# A nanobody against a Mycenaceae acyl-CoA-binding protein

The target is an acyl-CoA-binding protein from Mycenaceae.

Target sequence: MAKEKFEAATEIAKNLPRHASLKRSGDDALYLYGYYMQATAGDNNTPRPGASLKAKWDAWNSAKGTPKEKACTMYVERVVKILTAAGDPESKRYLAQIEAAK

Starting nanobody, numbered sequentially rather than by an antibody scheme: EVQLLESGGGLVQPGGSLRLSCAASGRTSSILETGWFRQAPGKGREFVATILDLFDLTYYGDSVKGRFTISRDNSKNTAYLQMNSLRAEDTAVYYCAAAATVSLRTDSEKVYTYWGQGTQVTVSS

Predicted structure:
């Protein structure tokens, strides 16, 4: 259930850039990156990299300790939040797709 | 099976601009990271820019930051590298690369599974 919704939300996230208004801040992008990595790879046990990559590292590291299933939930909930705030017909279709995923 | 085809290279004067394209075909829905690398004659391949297709997270090599912009149009399965304020040192073969995984070290060529043939950019002084 969480995994299926996570997969649906990931496919939908690839289309979020086509909604320029949904490209909110780096915070949304980094939050989704962090929980994506936590959900798929688990805890960040790597050394902190140089300046160009440290924001990604920090986002993943901030999810450290979250069980993978809960990381899927965190990711899905943020995608749902973004789509709900947008509120347009296409975003509502995406919300229905996530809700129906099994 | 992803195929990548670069275009848009050419000869340009210092200070000029070029826009490179990387058209993807095949199993393009599997692509999660897209990057650009370059190789000048006699040198190793240098990281230029990368974009995480999820939410357009972008990263740039220090030598191009502020001058180059990576972007993506998922409806066309195409990534772009806008190169402004070009310098002689930007002369190189530019390669598009793609990965089916989300990774931390996307500045490393080893993360990328799929590679284009390259397109030549020459900045003549």
């Amino acid at each position: 259930m969480a995994k299926e919704k996570f997969e649906a939300a990931t496919e939908i996230a690839k289309n979020l850039p086509r909604h320029a208004s949904l490209k909110r801040s780096g915070d949304d992008a980094l939050y989704l990156y962090g929980y994506y990595m936590q959900a798929t790879a688990g805890d960040n046990n790597t050394p902190r990299p140089g300046a160009s990559l440290k924001a990604k590292w920090d986002a993943w590291n901030s999810a450290k300790g979250t069980p993978k299933e809960k990381a899927c939930t965190m990711y899905v909930e943020r995608v749902v939040k973004i789509l709900t705030a947008a509120g347009d017909p296409e975003s509502k279709r995406y919300l229905a797709q996530i809700e129906a995923a099994k | 099976e992803v195929q990548l085809l670069e275009s848009g290279g050419g000869l340009v004067q210092p200070g000029g601009s070029l826009r490179l394209s990387c058209a993807a075909s095949g199993r393009t829905s599997s692509i999660l990271e897209t990057g650009w690398f370059r190789q000048a004659p006699g040198k190793g391949r240098e990281f230029v820019a990368t974009i995480l297709d999820l939410f357009d997270l972008t990263y740039y090599g220090d030598s191009v930051k502020g001058r180059f912009t990576i972007s993506r149009d998922n409806s066309k399965n195409t990534a772009y590298l806008q190169m402004n304020s070009l310098r002689a040192e930007d002369t190189a073969v530019y390669y598009c690369a793609a990965a089916a995984t989300v990774s931390l070290r996307t500045d490393s060529e080893k993360v990328y599974t799929y590679w284009g043939q390259g397109t030549q950019v020459t900045v003549s002084s």

All structures and all effects of sequence changes described here are computed predictions, not measurements.

## 1. Thr101 to Arg

For the Thr101 to Arg candidate, the predicted strength of binding persists. This position in the binder's CDR3 loop makes no consistent contact with the target as either threonine or arginine. The longer, positively charged side chain apparently finds no partner, and the parent sequence is kept.

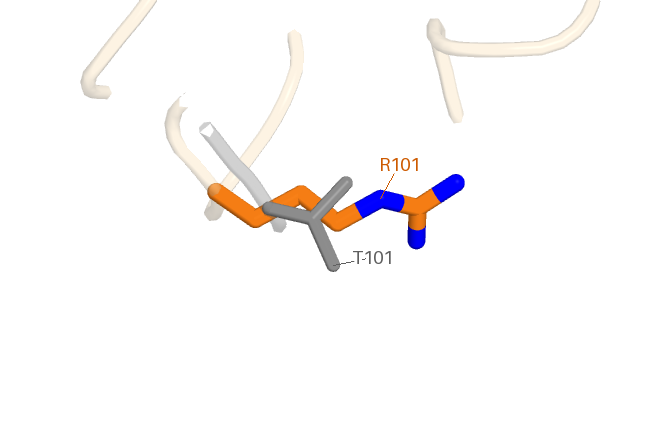
Binder Thr101 to Arg, with the old side chain gray and the new one orange; target residues, blue in other close-ups, are too distant to appear. Throughout, dashed lines are the polar contacts of just the one model drawn; a bond that most other predictions lack is treated as absent in the text.

## 2. Phe55 to Leu

If Phe55 is changed to Leu, the binder is predicted to bind far worse. In the parent sequence, this CDR2 ring rests against target Ala13, Ala29 and Leu32. The candidate cannot be placed reliably on the target, so its contacts are unknown. Leucine is also nonpolar, but may be too small or differently shaped to fill the same space. Phe55 stays.

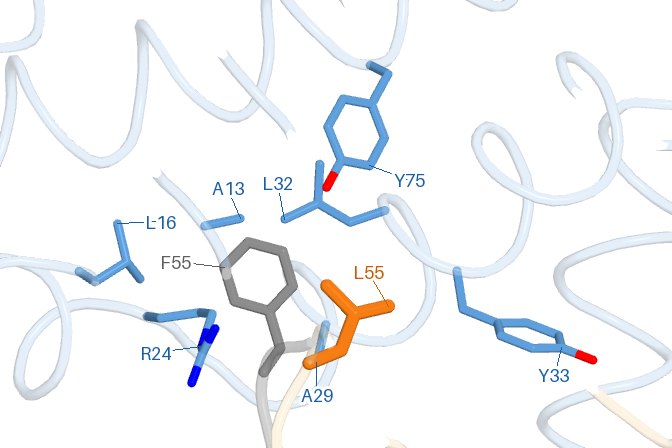
Binder Phe55 to Leu, among target residues including Ala13, Leu16, Arg24, Ala29 and Leu32.

## 3. Thr106 to Asp

All told, the Thr106 to Asp candidate is expected to bind much more weakly. Thr106, in CDR3, forms a hydrogen bond with target Lys56, whereas aspartate yields no dependable model of the complex. A carboxylate could in principle pair with lysine, so the result suggests that threonine's geometry matters more here than an opposite charge. Thr106 is retained.

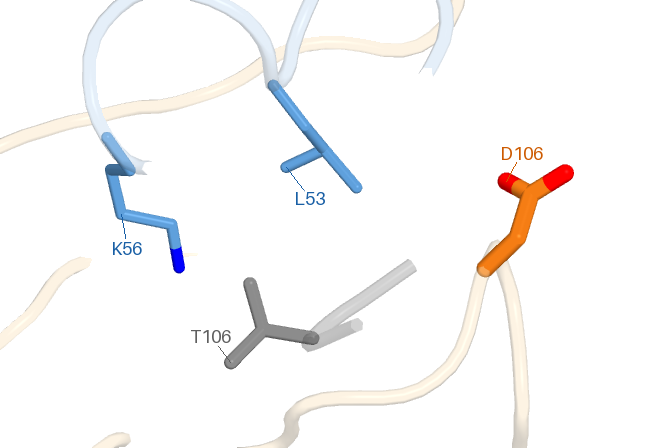
Binder Thr106 to Asp, overlaid on the parent's pose beside target Leu53 and Lys56.

## 4. Arg105 to Asp

The modelled interface after Arg105 to Asp is plausibly more stable. The CDR3 arginine lies against target Leu53, which the shorter aspartate only grazes. Reduced contact does not explain the gain, although reversing the charge may suit a loop that binds around positively charged target Lys56. This candidate becomes the parent sequence.

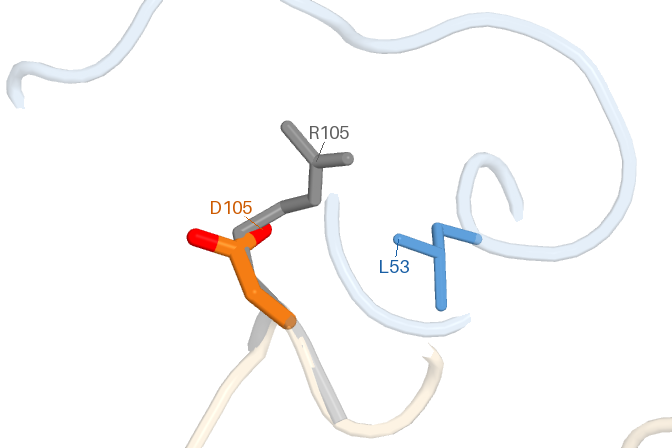
Binder Arg105 to Asp, beside target Leu53.

## 5. Asp53 to His

For the Asp53 to His candidate, the computed strength of binding grows. The CDR2 aspartate just brushes target Lys14, and histidine makes similarly faint contact with target Ala13 and Lys14. Meanwhile, binder Leu52 loses its contact with target Tyr33. These changes offer no clear explanation, and an indirect effect on the loop is possible. His53 joins Asp105 in the parent sequence.

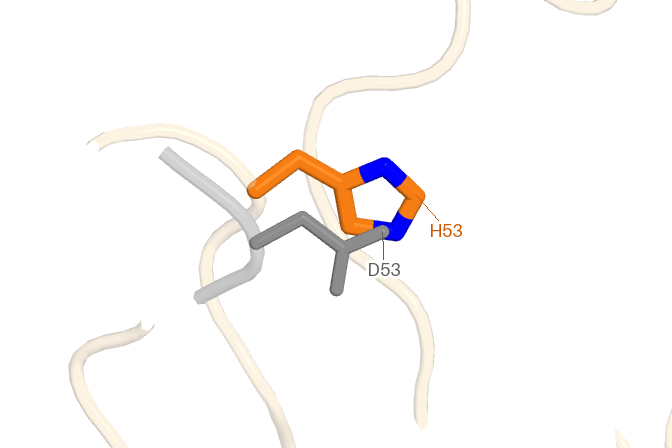
Binder Asp53 to His, with no target residue near enough to be drawn.

## 6. Leu54 to Lys

If Leu54 is replaced by Lys, the binder is expected to bind far worse. This CDR2 leucine nestles against target Ala13, Lys14 and Tyr36, but no convincing bound arrangement emerges with lysine. The replacement would put a positive charge into a largely nonpolar contact, next to another lysine, which probably costs both desolvation and repulsion. Leu54 stays.

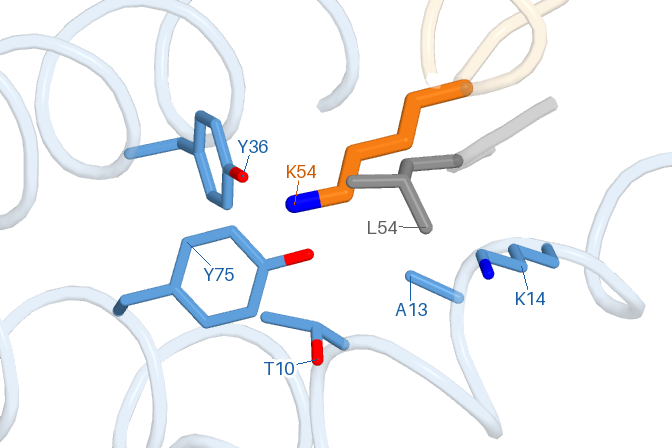
Binder Leu54 to Lys, with target Thr10, Ala13, Lys14, Tyr36 and Tyr75.

## 7. Phe55 to His

Overall, the Phe55 to His candidate is predicted to bind much more weakly. In the current parent sequence, Phe55 lies among target Leu16, Ala29, Leu32 and Ile82, while its backbone forms hydrogen bonds with target Arg24 and the backbone of target Ala13. With histidine, the binder's placement becomes uncertain.

Leucine offers hydrophobicity without a ring, and histidine offers a smaller, more polar ring. Since neither substitutes, the site seems to require both bulk and nonpolar character. Phe55 is kept.

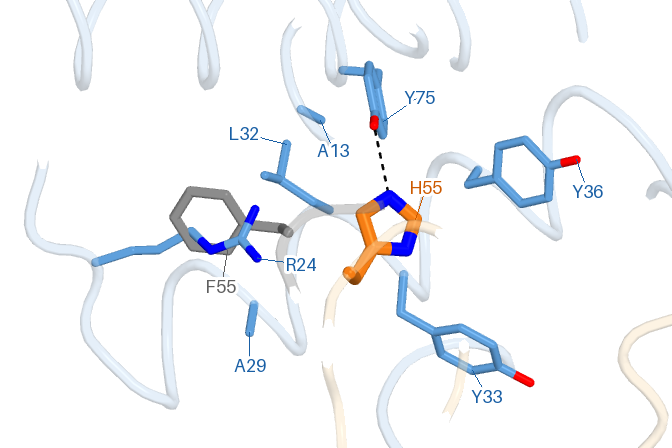
Binder Phe55 to His, among target residues including Ala13, Arg24, Ala29, Leu32 and Tyr33.

## 8. Leu32 to Met

The predicted interface after binder Leu32 to Met is plausibly as stable as before. This CDR1 leucine only skims target Lys14 and Tyr36. The more flexible methionine settles against that lysine, but binder Leu54 loses contact with target Ala13. The gain and loss may offset each other, and the parent sequence is unchanged.

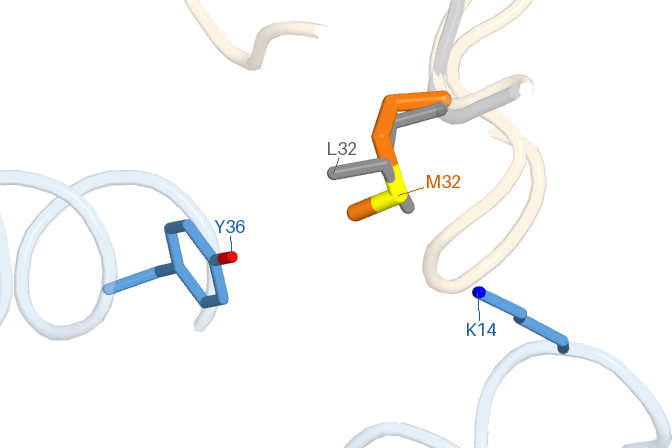
Binder Leu32 to Met, near target Lys14 and Tyr36.

## 9. His53 to Gln

For the His53 to Gln candidate, the expected strength of binding shrinks. Histidine sits at the fringe of target Ala13 and Lys14, and glutamine keeps only the marginal contact with Lys14. Since glutamine is neutral, histidine's advantage over aspartate may involve more than removing a negative charge. Its ring could help shape CDR2, though such faint contacts cannot settle the question. His53 remains.

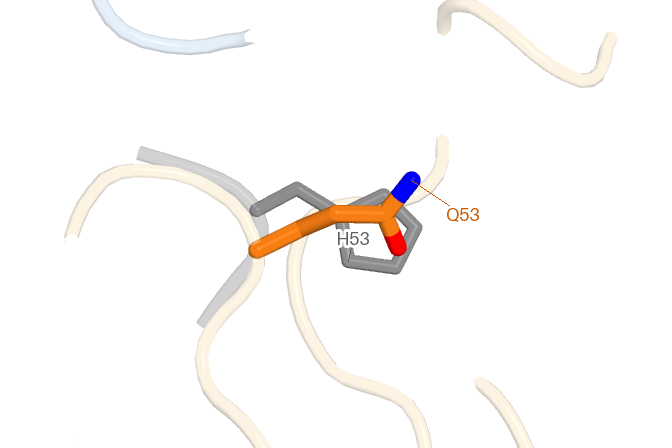
Binder His53 to Gln, with no target residue within drawing range.

## 10. Leu104 to Ile

If Leu104 becomes Ile, the binder is predicted to bind worse. The CDR3 leucine lies against target Lys56 and Trp57, and its backbone forms hydrogen bonds with target Tyr33 and Lys56. Isoleucine preserves all of these and also reaches target Trp60, so lost contacts do not account for the decline. Branching closer to the backbone may fit less comfortably, even while touching more of the target. Leu104 is retained.

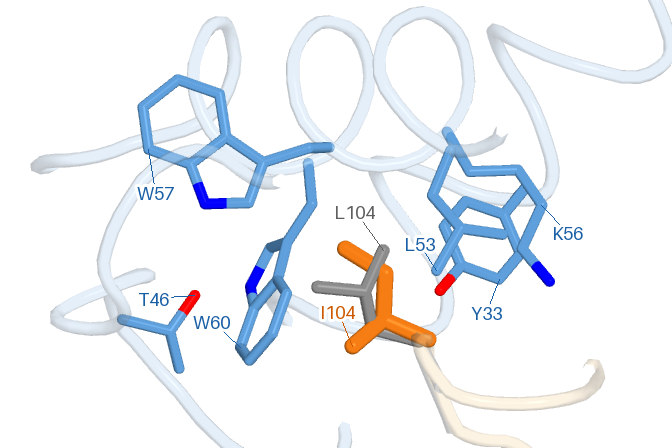
Binder Leu104 to Ile, among target residues including Tyr33, Lys56, Trp57 and Trp60.

## 11. Val102 to Pro

All told, the Val102 to Pro candidate is computed to bind far more weakly. Valine, in CDR3, meets target Tyr33, Tyr36 and Met37, and proline keeps only the latter two. Elsewhere, binder Leu52 regains target Tyr33 while binder Leu54 loses target Ala13. Proline also restricts the backbone and removes its amide hydrogen, which may strain the adjoining hydrogen-bonded stretch of CDR3. Val102 stays.

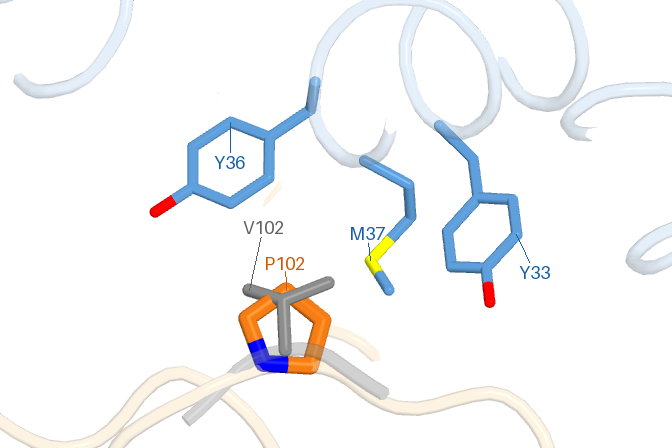
Binder Val102 to Pro, with target Tyr33, Tyr36 and Met37.

## 12. Tyr59 to Ile

The computed interface after Tyr59 to Ile is plausibly more stable. The CDR2 tyrosine contacts target Ser52 and Leu53 and forms hydrogen bonds with that serine, including its backbone. Isoleucine gives up these bonds and sits against target Ser52 and Lys56. Binder Phe55 also loses target Ile82, and binder Val102 loses target Met37.

A compact aliphatic group may fit better beside the lysine's hydrocarbon stem, and hydrogen bonds can contribute little where water competes for them. Ile59 enters the parent sequence alongside His53 and Asp105.

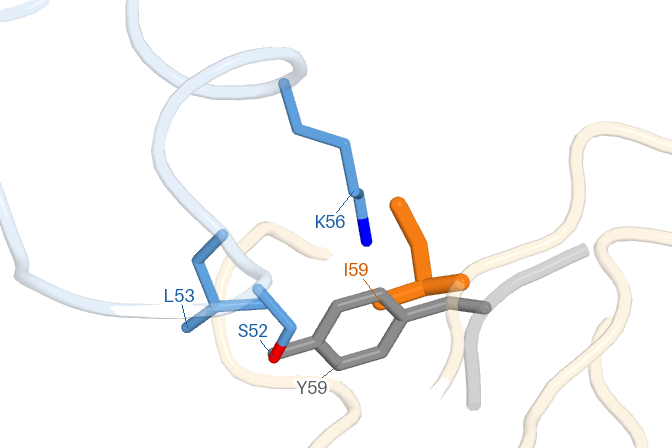
Binder Tyr59 to Ile, with target Ser52, Leu53 and Lys56.

## 13. Ser103 to Tyr

For the Ser103 to Tyr candidate, the modelled strength of binding holds steady. Both residues form hydrogen bonds with target Tyr33 and Lys56 through the CDR3 backbone, which probably explains why so different a side chain is tolerated. Binder Leu54 gains target Thr10 and binder Val102 regains target Met37, without evident benefit. The parent sequence keeps Ser103.

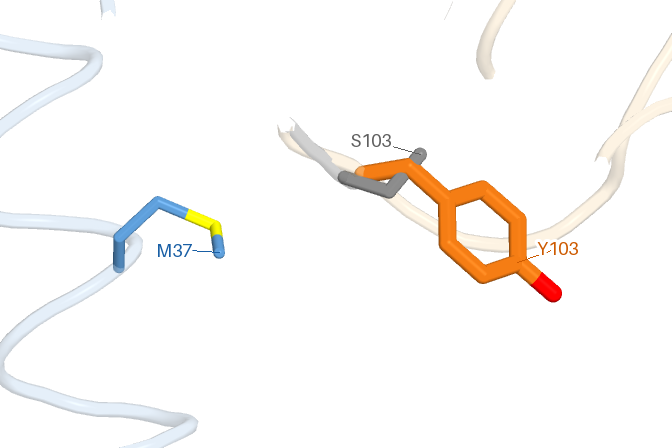
Binder Ser103 to Tyr, near target Met37.

## 14. Ser29 to Leu

If Ser29 is changed to Leu, the binder is expected to bind far worse. The hydrogen bond from this CDR1 backbone to target Lys14 survives, but the binder sits differently on the target. Its Phe55 gains target Ala29 while losing side-chain packing with target Ala13, Arg24 and Val79. Accommodating the larger leucine may thus disturb an anchor in another loop. Ser29 stays.

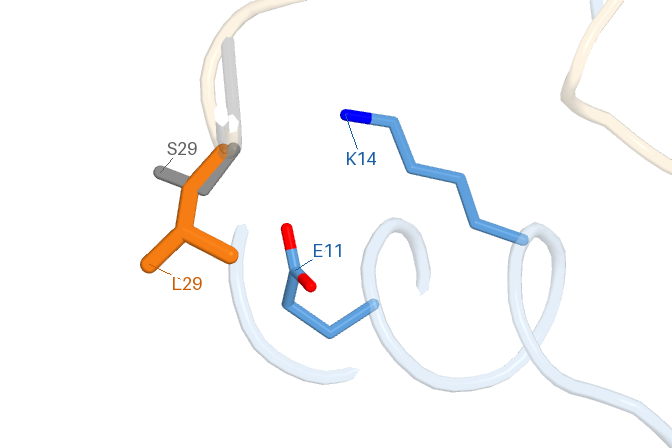
Binder Ser29 to Leu, with the parent overlaid on the candidate's pose near target Glu11 and Lys14.

## 15. Ile59 to Phe

On balance, the Ile59 to Phe candidate is predicted to bind more weakly. Phenylalanine keeps the contact with target Lys56 but loses target Ser52. Binder Leu32 gains target Lys14, while binder Phe55 gains target Ala29 but loses its backbone hydrogen bond to target Arg24. With both tyrosine and phenylalanine trailing isoleucine, this position appears to prefer a smaller aliphatic group to a ring. Ile59 is kept.

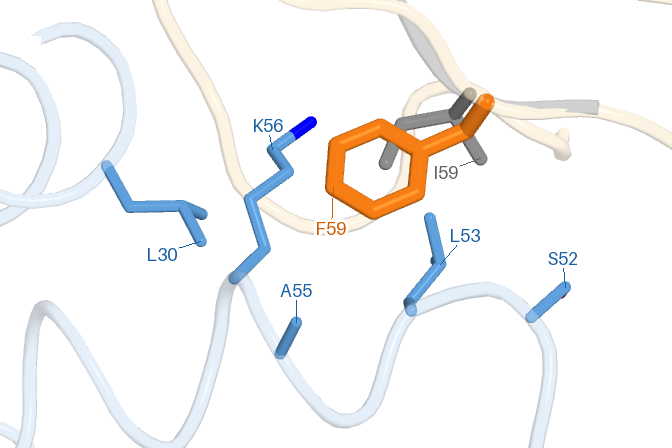
Binder Ile59 to Phe, with target Leu30, Ser52, Leu53, Ala55 and Lys56.

## 16. Leu32 to Ile

The modelled interface after binder Leu32 to Ile is plausibly less stable. Leucine now only grazes target Lys14, whereas isoleucine leans on target Tyr36 and the binder repositions. The backbone of binder Ile31 forms a hydrogen bond with target Lys14, and binder Glu33 meets target Lys56 in a salt bridge. However, binder Phe55 loses target Val79, and binder Leu57 loses target Tyr33 and Lys56.

Unlike leucine and methionine, isoleucine branches next to the backbone, and may force an adjustment whose cost in CDR2 packing outweighs the new polar bonds. The binder keeps Leu32.

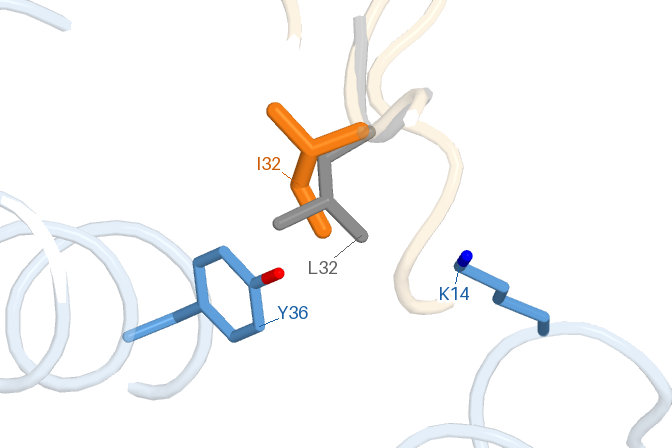
Binder Leu32 to Ile, with the parent overlaid on the candidate's pose near target Lys14 and Tyr36.

## 17. Asp107 to Tyr

For the Asp107 to Tyr candidate, the predicted strength of binding shrinks. Either CDR3 side chain rests against target Leu53. With tyrosine, binder Leu54 also gains target Thr10 and binder Val102 gains target Met37, so the contacts leave the decline unexplained. Losing a negative charge in this part of the loop may contribute. Asp107 remains.

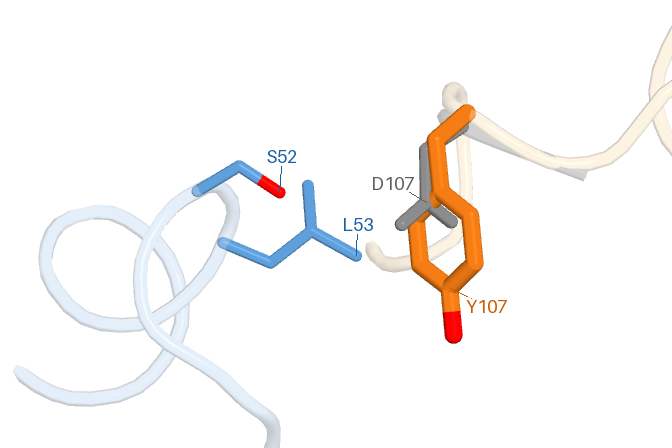
Binder Asp107 to Tyr, beside target Ser52 and Leu53.

## The resulting design

The best design is candidate 12, which combines Arg105 to Asp, Asp53 to His and Tyr59 to Ile. It is predicted to bind far better than the starting nanobody, and its interface is modelled with confidence.

Final sequence: EVQLLESGGGLVQPGGSLRLSCAASGRTSSILETGWFRQAPGKGREFVATILHLFDLTIYGDSVKGRFTISRDNSKNTAYLQMNSLRAEDTAVYYCAAAATVSLDTDSEKVYTYWGQGTQVTVSS

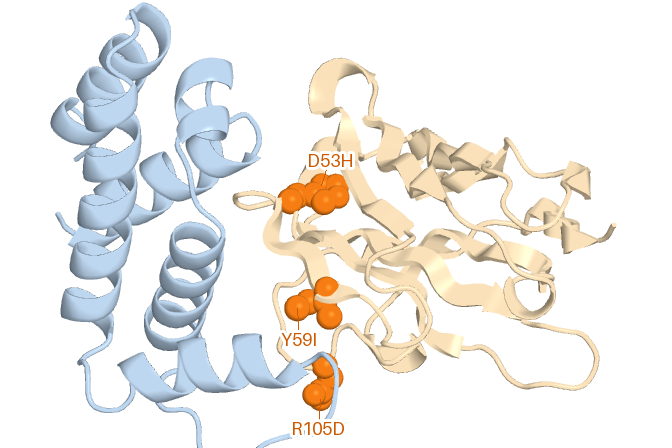
The whole final complex, with the target pale blue, the binder pale orange and the replaced side chains His53, Ile59 and Asp105 as orange spheres.

## What this target wants from a binder

The predictions favor a nonpolar CDR2 face. Binder Leu54 covers target Ala13, Lys14 and Tyr36, while the large ring of binder Phe55 lies among target Ala13, Leu16, Arg24, Leu32 and Val79. Binder Leu57, never varied, spans target Ala29, Leu30, Tyr33 and Lys56. At binder position 59, compact isoleucine is preferred beside target Ser52 and Lys56.

In CDR3, they favor valine at 102, leucine at 104 and a hydrogen-bonding threonine at 106, with the backbone of positions 103 and 104 engaging target Tyr33 and Lys56. At the binder's periphery, they prefer a small serine at 29, histidine at 53 and aspartates at 105 and 107, for less certain reasons. Binder framework residues Arg72 and Asn74 add hydrogen bonds to the target's Lys14 backbone and Asn15, respectively. Binder positions 101 and 103 accept the larger side chains tried, without gain.

Within the binder, the predictions argue most strongly against positive charge at 54, negative charge at 106, a smaller or more polar residue at 55, proline at 102 and added bulk at 29. Even leucine to isoleucine is disfavored at 32 and 104. Preserving the fit of CDR2 and CDR3 appears to matter more than adding contacts.